The starting design is a 93-residue minibinder that lays its second and third helices across a mostly loop-built surface of its target, a bacterial DUF1349 domain-containing protein.

Target sequence: MTQMQWYNEPSTWNEQAEVVYVNAEAKTDFWQKTHYNFMPDNGNFYYQEVKGNFTVEVKVIGQYQALYDQAGLMIRENEITWLKCGIEYVEGVQNVSAVVTRDYSDWSVVPLSKPQVALWLRVQRRSETVEVQYSLDGENYQMLRLAYLTHAETVQVGLMCASPQGEGFLVTFEGFKITQP

Starting binder sequence: GEESAFMKRMRKALAEHDKRVEKAAAAGDREKLKKIRASFNEDMFEFKEEVEASPEPESVYEDLYQEAKKLNRKIKKLGQEARLASQAAEARQ

Every structure and binding effect described here is a computational prediction, not a measurement.

On binder helix 2, Arg30 and Arg37 pair with target Glu9 and Glu25, Asn41 hydrogen-bonds to target Asn42, and Phe45 rests against target Lys27 and Gln165. Binder Phe47, Lys48 and Val51 gather around target Phe38, joined by Tyr65 from helix 3. Farther along that helix, Lys76, Gln80 and Arg83 meet the target's N-terminal loop. Each round makes substitutions in the current lead, the best binder so far.

## Round 1

Q: What does Arg30Lys + Lys76Phe do to the starting design?

A: The pair is predicted to be neutral and is not kept. On helix 2, the shorter Lys30 loses the salt bridge to target Glu9. On helix 3, Phe76 still lies against target Tyr7 but cannot make lysine's polar bonds to Tyr7 and Asp41. New contacts, including a salt bridge from binder Lys69 to target Glu79, may compensate.

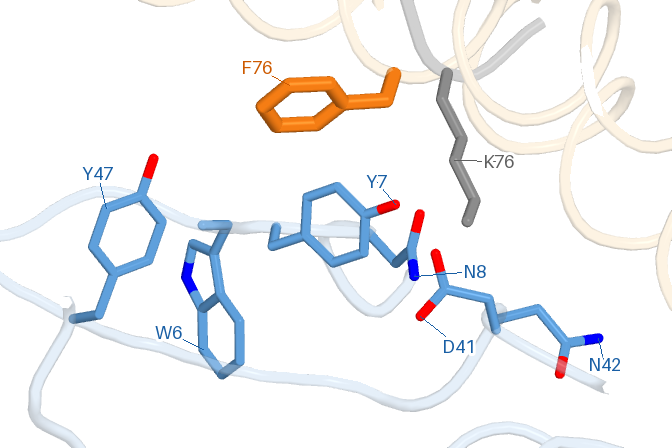
Lys76Phe, with the old side chain in gray, the new in orange, and target residues including Tyr7 and Asp41 in blue. These views use one predicted model apiece and draw its polar contacts as dashes; some don't hold up in repeat predictions, and the text doesn't count them.

## Round 2

Q: How does Phe45Gln + Arg83Ser fare?

A: It brings a large predicted loss. The variant cannot be placed reliably on the target, so its contacts are unknown. Removing the ring that covers target Lys27 and Gln165 could be costly, as could shortening the side chain that reaches target Trp6 and Glu9.

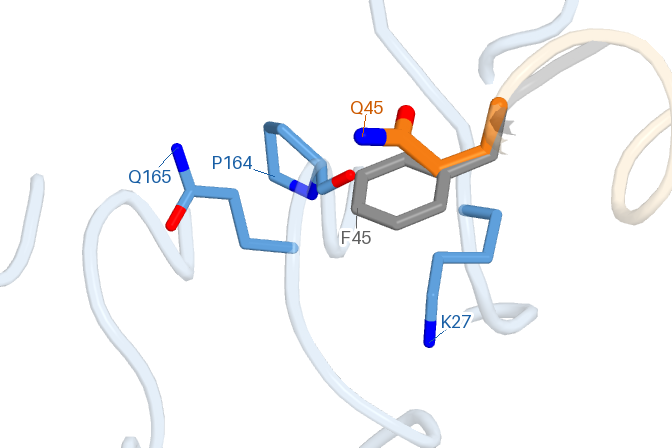
Phe45Gln overlaid on the earlier design's pose, beside target Lys27, Pro164 and Gln165.

## Round 3

Q: What follows from Phe45Asn + Gln66Lys + Gly79Ile?

A: Predicted affinity decreases, so the start remains the current lead. The small, polar Asn45 reaches target Lys27 but no longer Gln165. On helix 3, Lys66 finds no steady partner, Ile79 only grazes target Glu9, and binder Lys76 lets go of target Asp41. Reduced packing at position 45 is one plausible cause.

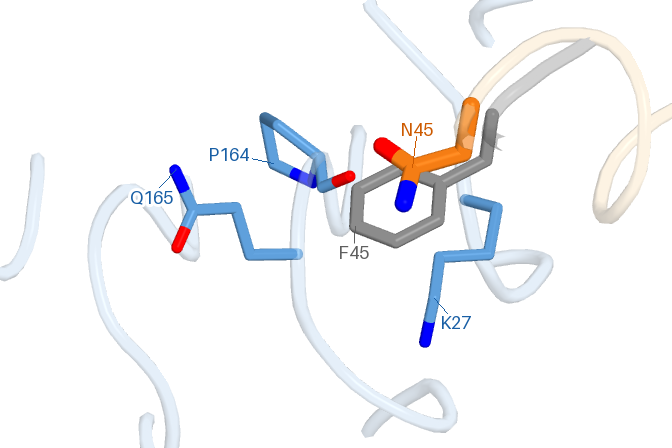
Phe45Asn with target Lys27, Pro164 and Gln165.

## Round 4

Q: What happens with Lys76Arg alone?

A: The variant is predicted to bind much more tightly and becomes the current lead. Arg76 gives up lysine's polar bonds to target Tyr7 and Asp41 and lies against both Tyr7 and Asn8. Elsewhere, binder Arg73 pairs with target Glu79, and binder Glu58 bonds to target Asn37. Since the charge is unchanged, the broad, flat guanidinium group probably fits this loop better than lysine's compact tip.

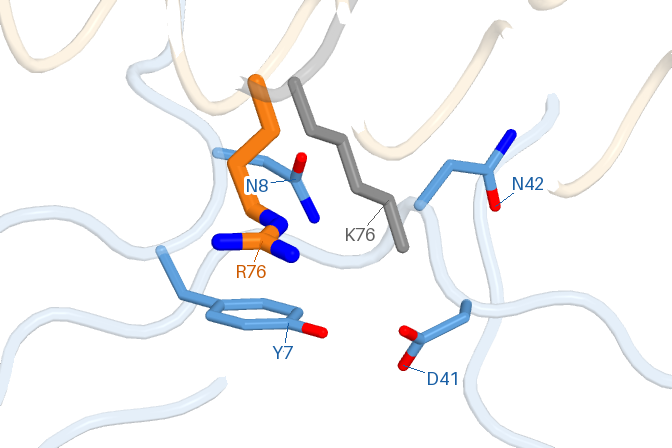
Lys76Arg with target Tyr7, Asn8, Asp41 and Asn42.

## Round 5

Q: How does Phe47Met + Tyr65Phe + Arg76Tyr compare with the current lead?

A: It is predicted to be deleterious. Met47 settles against target Phe38, but Phe65 lacks the hydroxyl that bonds to the backbone of target Met39. Tyr76 keeps target Tyr7 and bonds to Tyr47 while losing Asn8. Either lost contact could contribute.

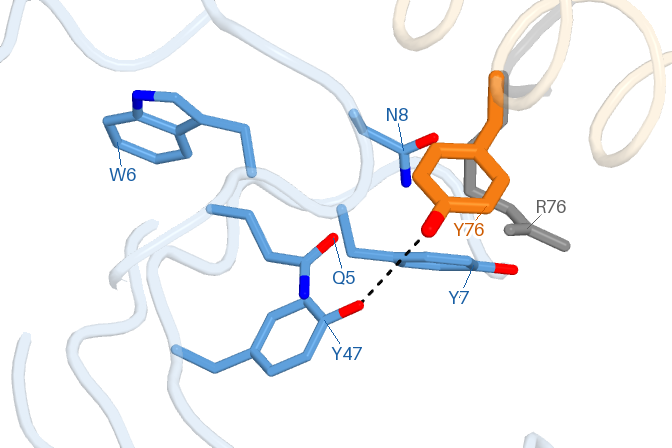
Arg76Tyr near target Tyr7, Asn8 and Tyr47.

## Round 6

Q: What is the effect of Asn72Arg, midway along helix 3?

A: Predicted affinity hardly moves, and the current lead stands. Asn72 bonds to the backbone of target Asp41, whereas Arg72 leans on that residue, bonds to the target's Met39 backbone and pairs with its Glu79. Binder Arg73 loses its own bridge to Glu79, so the new contacts may simply replace old ones.

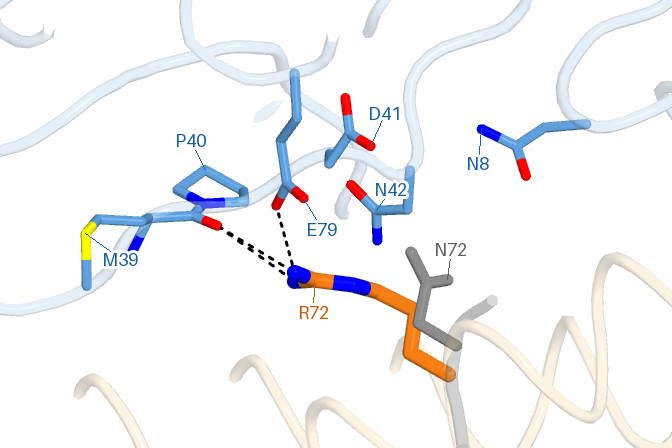
Asn72Arg near target Met39, Asp41 and Glu79.

## Round 7

Q: Where does Asn41Leu + Phe47Arg, both on helix 2, take the design?

A: It is predicted to bind far more weakly, and no dependable pose emerges. Leucine is close to asparagine in size but cannot supply its hydrogen bond to target Asn42, while Arg47 would put a charge beside target Phe38. Either mismatch could be responsible.

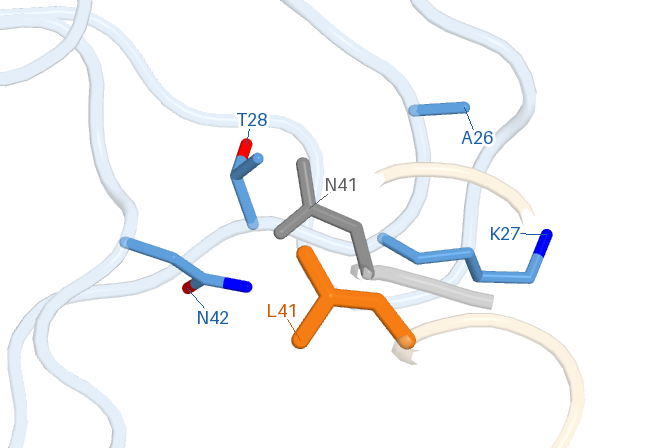
Asn41Leu overlaid on the earlier design's pose, near target Lys27, Thr28 and Asn42.

## Round 8

Q: What about Glu42Ile + Tyr65Ile?

A: The prediction is neutral, and neither is carried forward. Ile42 removes a negative charge near target Glu167 and brushes target Lys27. Ile65 still touches target Phe38 but loses both packing and a hydrogen bond at Met39. Relief of repulsion may offset that loss, or both changes may matter little.

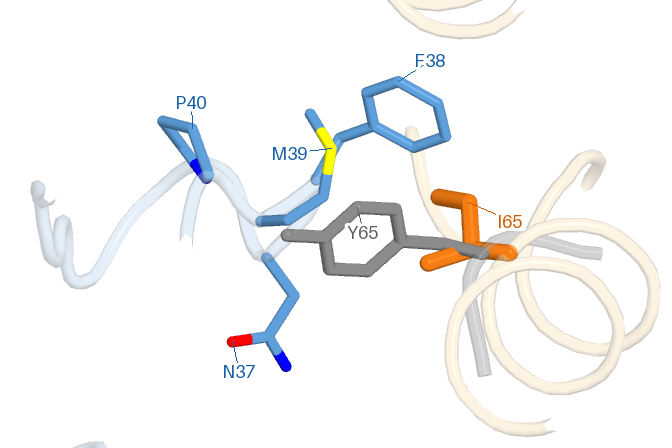
Tyr65Ile with target Asn37, Phe38, Met39 and Pro40.

## Round 9

Q: How does the design respond to Glu42Phe + Arg76Lys?

A: Predicted affinity decreases sharply. Phe42 gains packing against target Ala26 and Lys27, while Lys76 recovers its bonds to target Tyr7 and Asp41 but leaves Asn8. The bridge from binder Arg73 to target Glu79 also disappears. Undoing round 4 is the likely cause, although Phe42 is not tested alone.

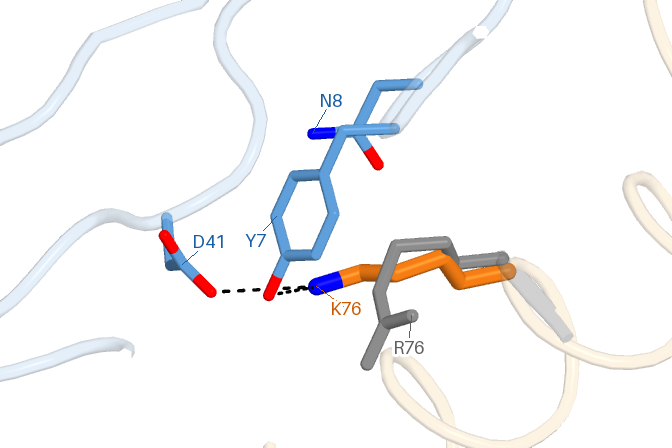
Arg76Lys with target Tyr7, Asn8 and Asp41.

## Round 10

Q: What comes of Phe45Asn + Tyr65Ile + Gln80Leu?

A: The result is a large predicted loss, with no trustworthy placement. The aromatic rings facing target Lys27 and Phe38 are removed together, and Leu80 cannot reproduce glutamine's hydrogen bond to the backbone of target Trp6. Ile65 is tolerated in round 8, which casts more suspicion on the other two substitutions.

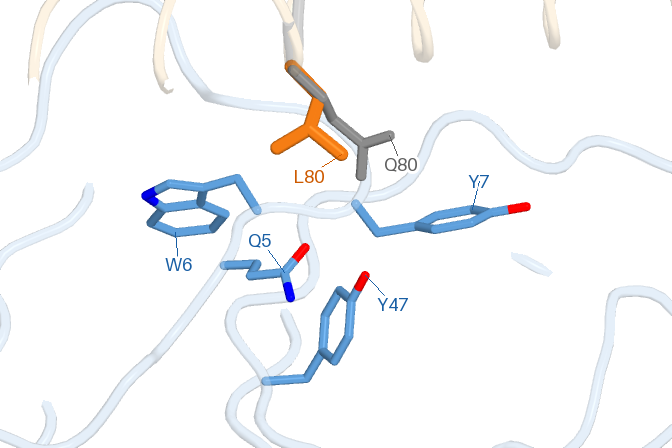
Gln80Leu overlaid on the earlier design's pose, with target Gln5, Trp6, Tyr7 and Tyr47.

## Round 11

Q: What does Lys34Leu + Asn41Gln + Phe47Met do on helix 2?

A: It is predicted to be strongly deleterious, and the binding geometry is uncertain. In the current lead, Lys34 lies against target Glu9 and Ser11, and Phe47 skims target Phe38. Gln41 keeps an amide, but its extra length may spoil the fit to target Asn42. The three effects cannot be separated.

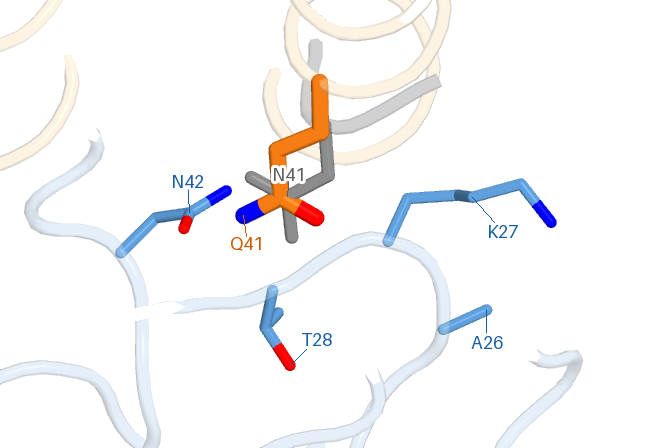
Asn41Gln with target Ala26, Lys27, Thr28 and Asn42.

## Round 12

Q: And Arg30Gly + Asn41Glu?

A: This variant is predicted to bind much more weakly and has no reliable pose. Glycine removes the side chain that pairs with target Glu9 and tends to loosen helices. Glu41 replaces the neutral amide facing target Asn42 with a charged group that cannot donate a hydrogen bond. Both make the binder more negative near acidic target residues, which may add to the cost.

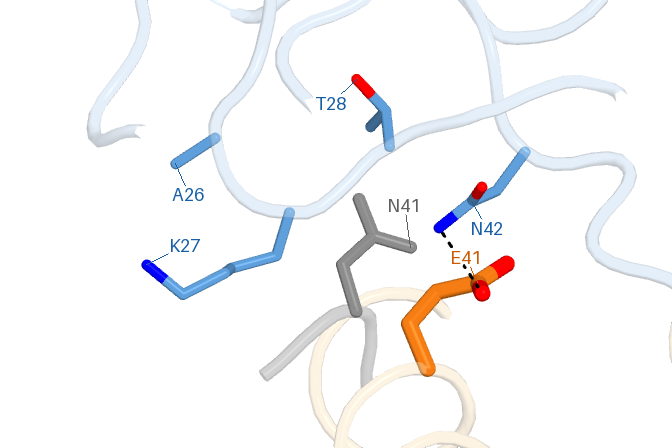
Asn41Glu with target Ala26, Lys27, Thr28 and Asn42.

## Round 13

Q: How does Glu52Met + Glu58Arg + Asn72Arg turn out?

A: It gives a predicted gain and becomes the current lead. Met52 nestles against target Tyr36, which glutamate only grazes. Arg58 trades a hydrogen bond to target Asn37 for packing that extends to Met39, and Arg72 again meets target Asp41 and Glu79. Asn72Arg alone is neutral in round 6, so the gain may come from its companions or the combination. Methionine's nonpolar chain is a natural partner for an aromatic ring.

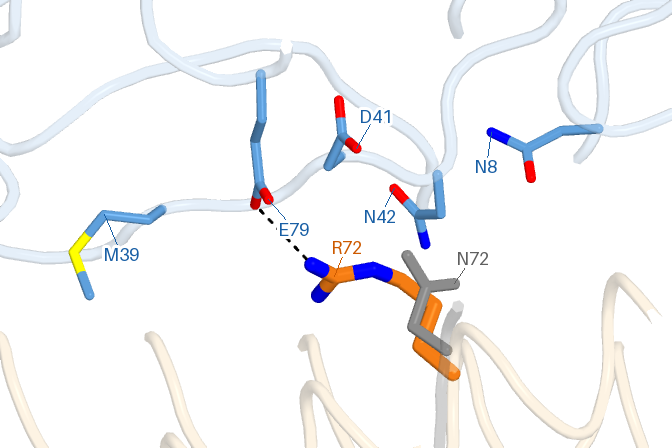
Asn72Arg among target Asn8, Met39, Asp41, Asn42 and Glu79.

## Round 14

Q: What results from Asn41Ser + Lys48Gln + Arg58Glu?

A: Predicted affinity decreases steeply. Yet Ser41 still bonds to target Asn42, Gln48 still touches target Phe38, and Glu58 regains its bond to target Asn37. Binder Met52 does lose target Tyr36, and binder Glu42 its salt bridge to target Lys27, but the contacts do not clearly explain so large a drop.

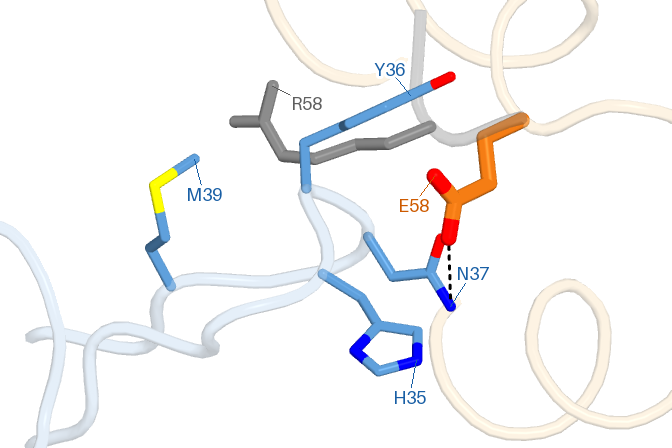
Arg58Glu with target His35, Tyr36, Asn37 and Met39.

## Round 15

Q: What does Arg72Tyr do by itself?

A: It is predicted to be neutral, so Arg72 stays. Tyrosine forfeits the salt bridge to target Glu79 but bonds to the target's Asp41 backbone and covers Asp41 and Asn42. With round 6, this suggests that position 72 accepts several side chains able to form hydrogen bonds.

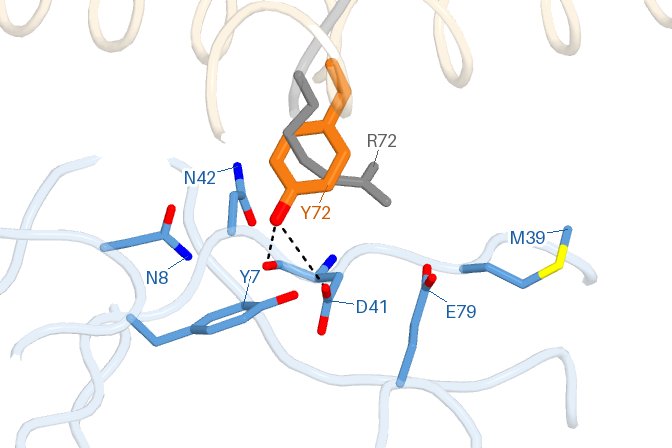
Arg72Tyr near target Asp41, Asn42 and Glu79.

## Round 16

Q: How does Arg58Glu + Arg83Phe, at opposite ends of helix 3, perform?

A: The pair is predicted to be beneficial and is carried forward. Arg83 contacts only target Glu9, whereas Phe83 fits among target Gln5, Trp6, Glu9 and Trp13. Binder Lys34 now pairs with Glu9, and the restored Glu58 bonds to target Asn37. Burying a ring beside tryptophans plausibly helps, though neither substitution is isolated. Glu58 also looks less likely to be the culprit in round 14.

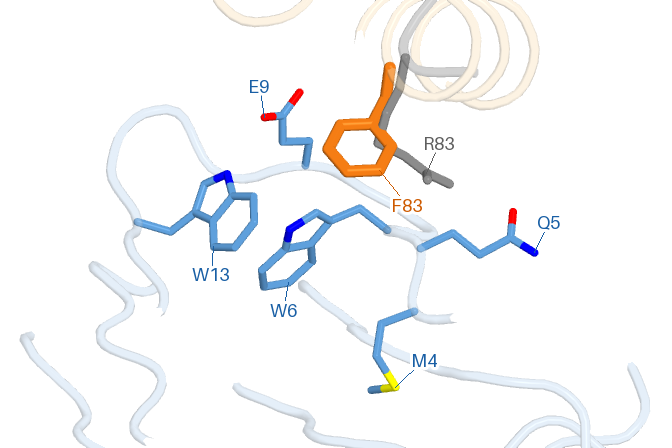
Arg83Phe with the old binder overlaid on the new pose, near target Gln5, Trp6, Glu9 and Trp13.

## Round 17

Q: What is the outcome of Phe47Arg + Lys69Phe?

A: It is a predicted loss, and the current lead is retained. Phe69 makes fuller contact with target Met39 than lysine does, but Arg47 abandons target Phe38. Binder Val51, Met52 and Phe45 lose packing too, suggesting that helix 2 sits less snugly.

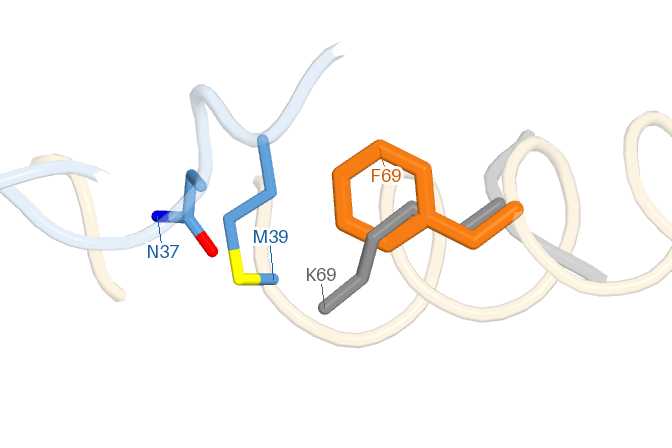
Lys69Phe with target Asn37 and Met39.

## The final design

The overall best is the round 16 design, predicted to bind far more tightly than the start. It carries Glu52Met + Asn72Arg + Lys76Arg + Arg83Phe, with position 58 back at its original glutamate.

Final binder sequence: GEESAFMKRMRKALAEHDKRVEKAAAAGDREKLKKIRASFNEDMFEFKEEVMASPEPESVYEDLYQEAKKLRRKIRKLGQEAFLASQAAEARQ

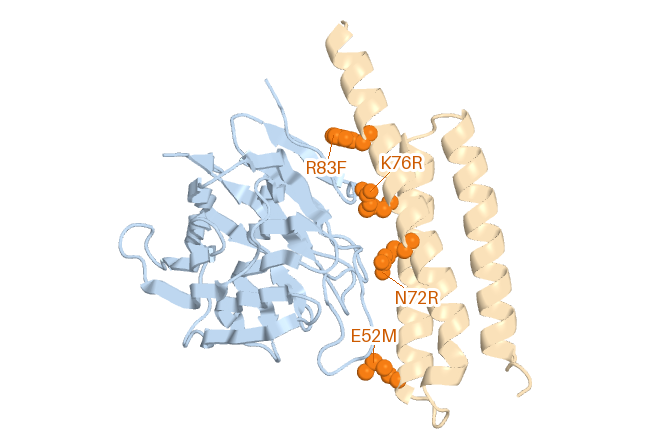
The final complex, with the target in pale blue, the binder in pale orange, and side chains that differ from the start as orange spheres.

## What this target wants

On binder helix 3, the predictions most clearly favor arginine at 76, against target Tyr7. They also favor phenylalanine at 83 beside target Trp6 and Trp13, though that evidence comes from a paired substitution. Binder Tyr65 and Gln80 supply hydrogen bonds to the target backbone, while position 72 accepts asparagine, arginine or tyrosine.

On helix 2, the favored pattern is Asn41 bonding to target Asn42, an aromatic ring at 45 over target Lys27 and Gln165, nonpolar side chains at 47 and 51 around target Phe38, and methionine at 52 against target Tyr36.

The predictions argue against returning to lysine at 76, replacing Asn41, making position 45 small and polar, or putting arginine at 47. The last three warnings rest on combined substitutions, but every variant that includes one is predicted to bind more weakly.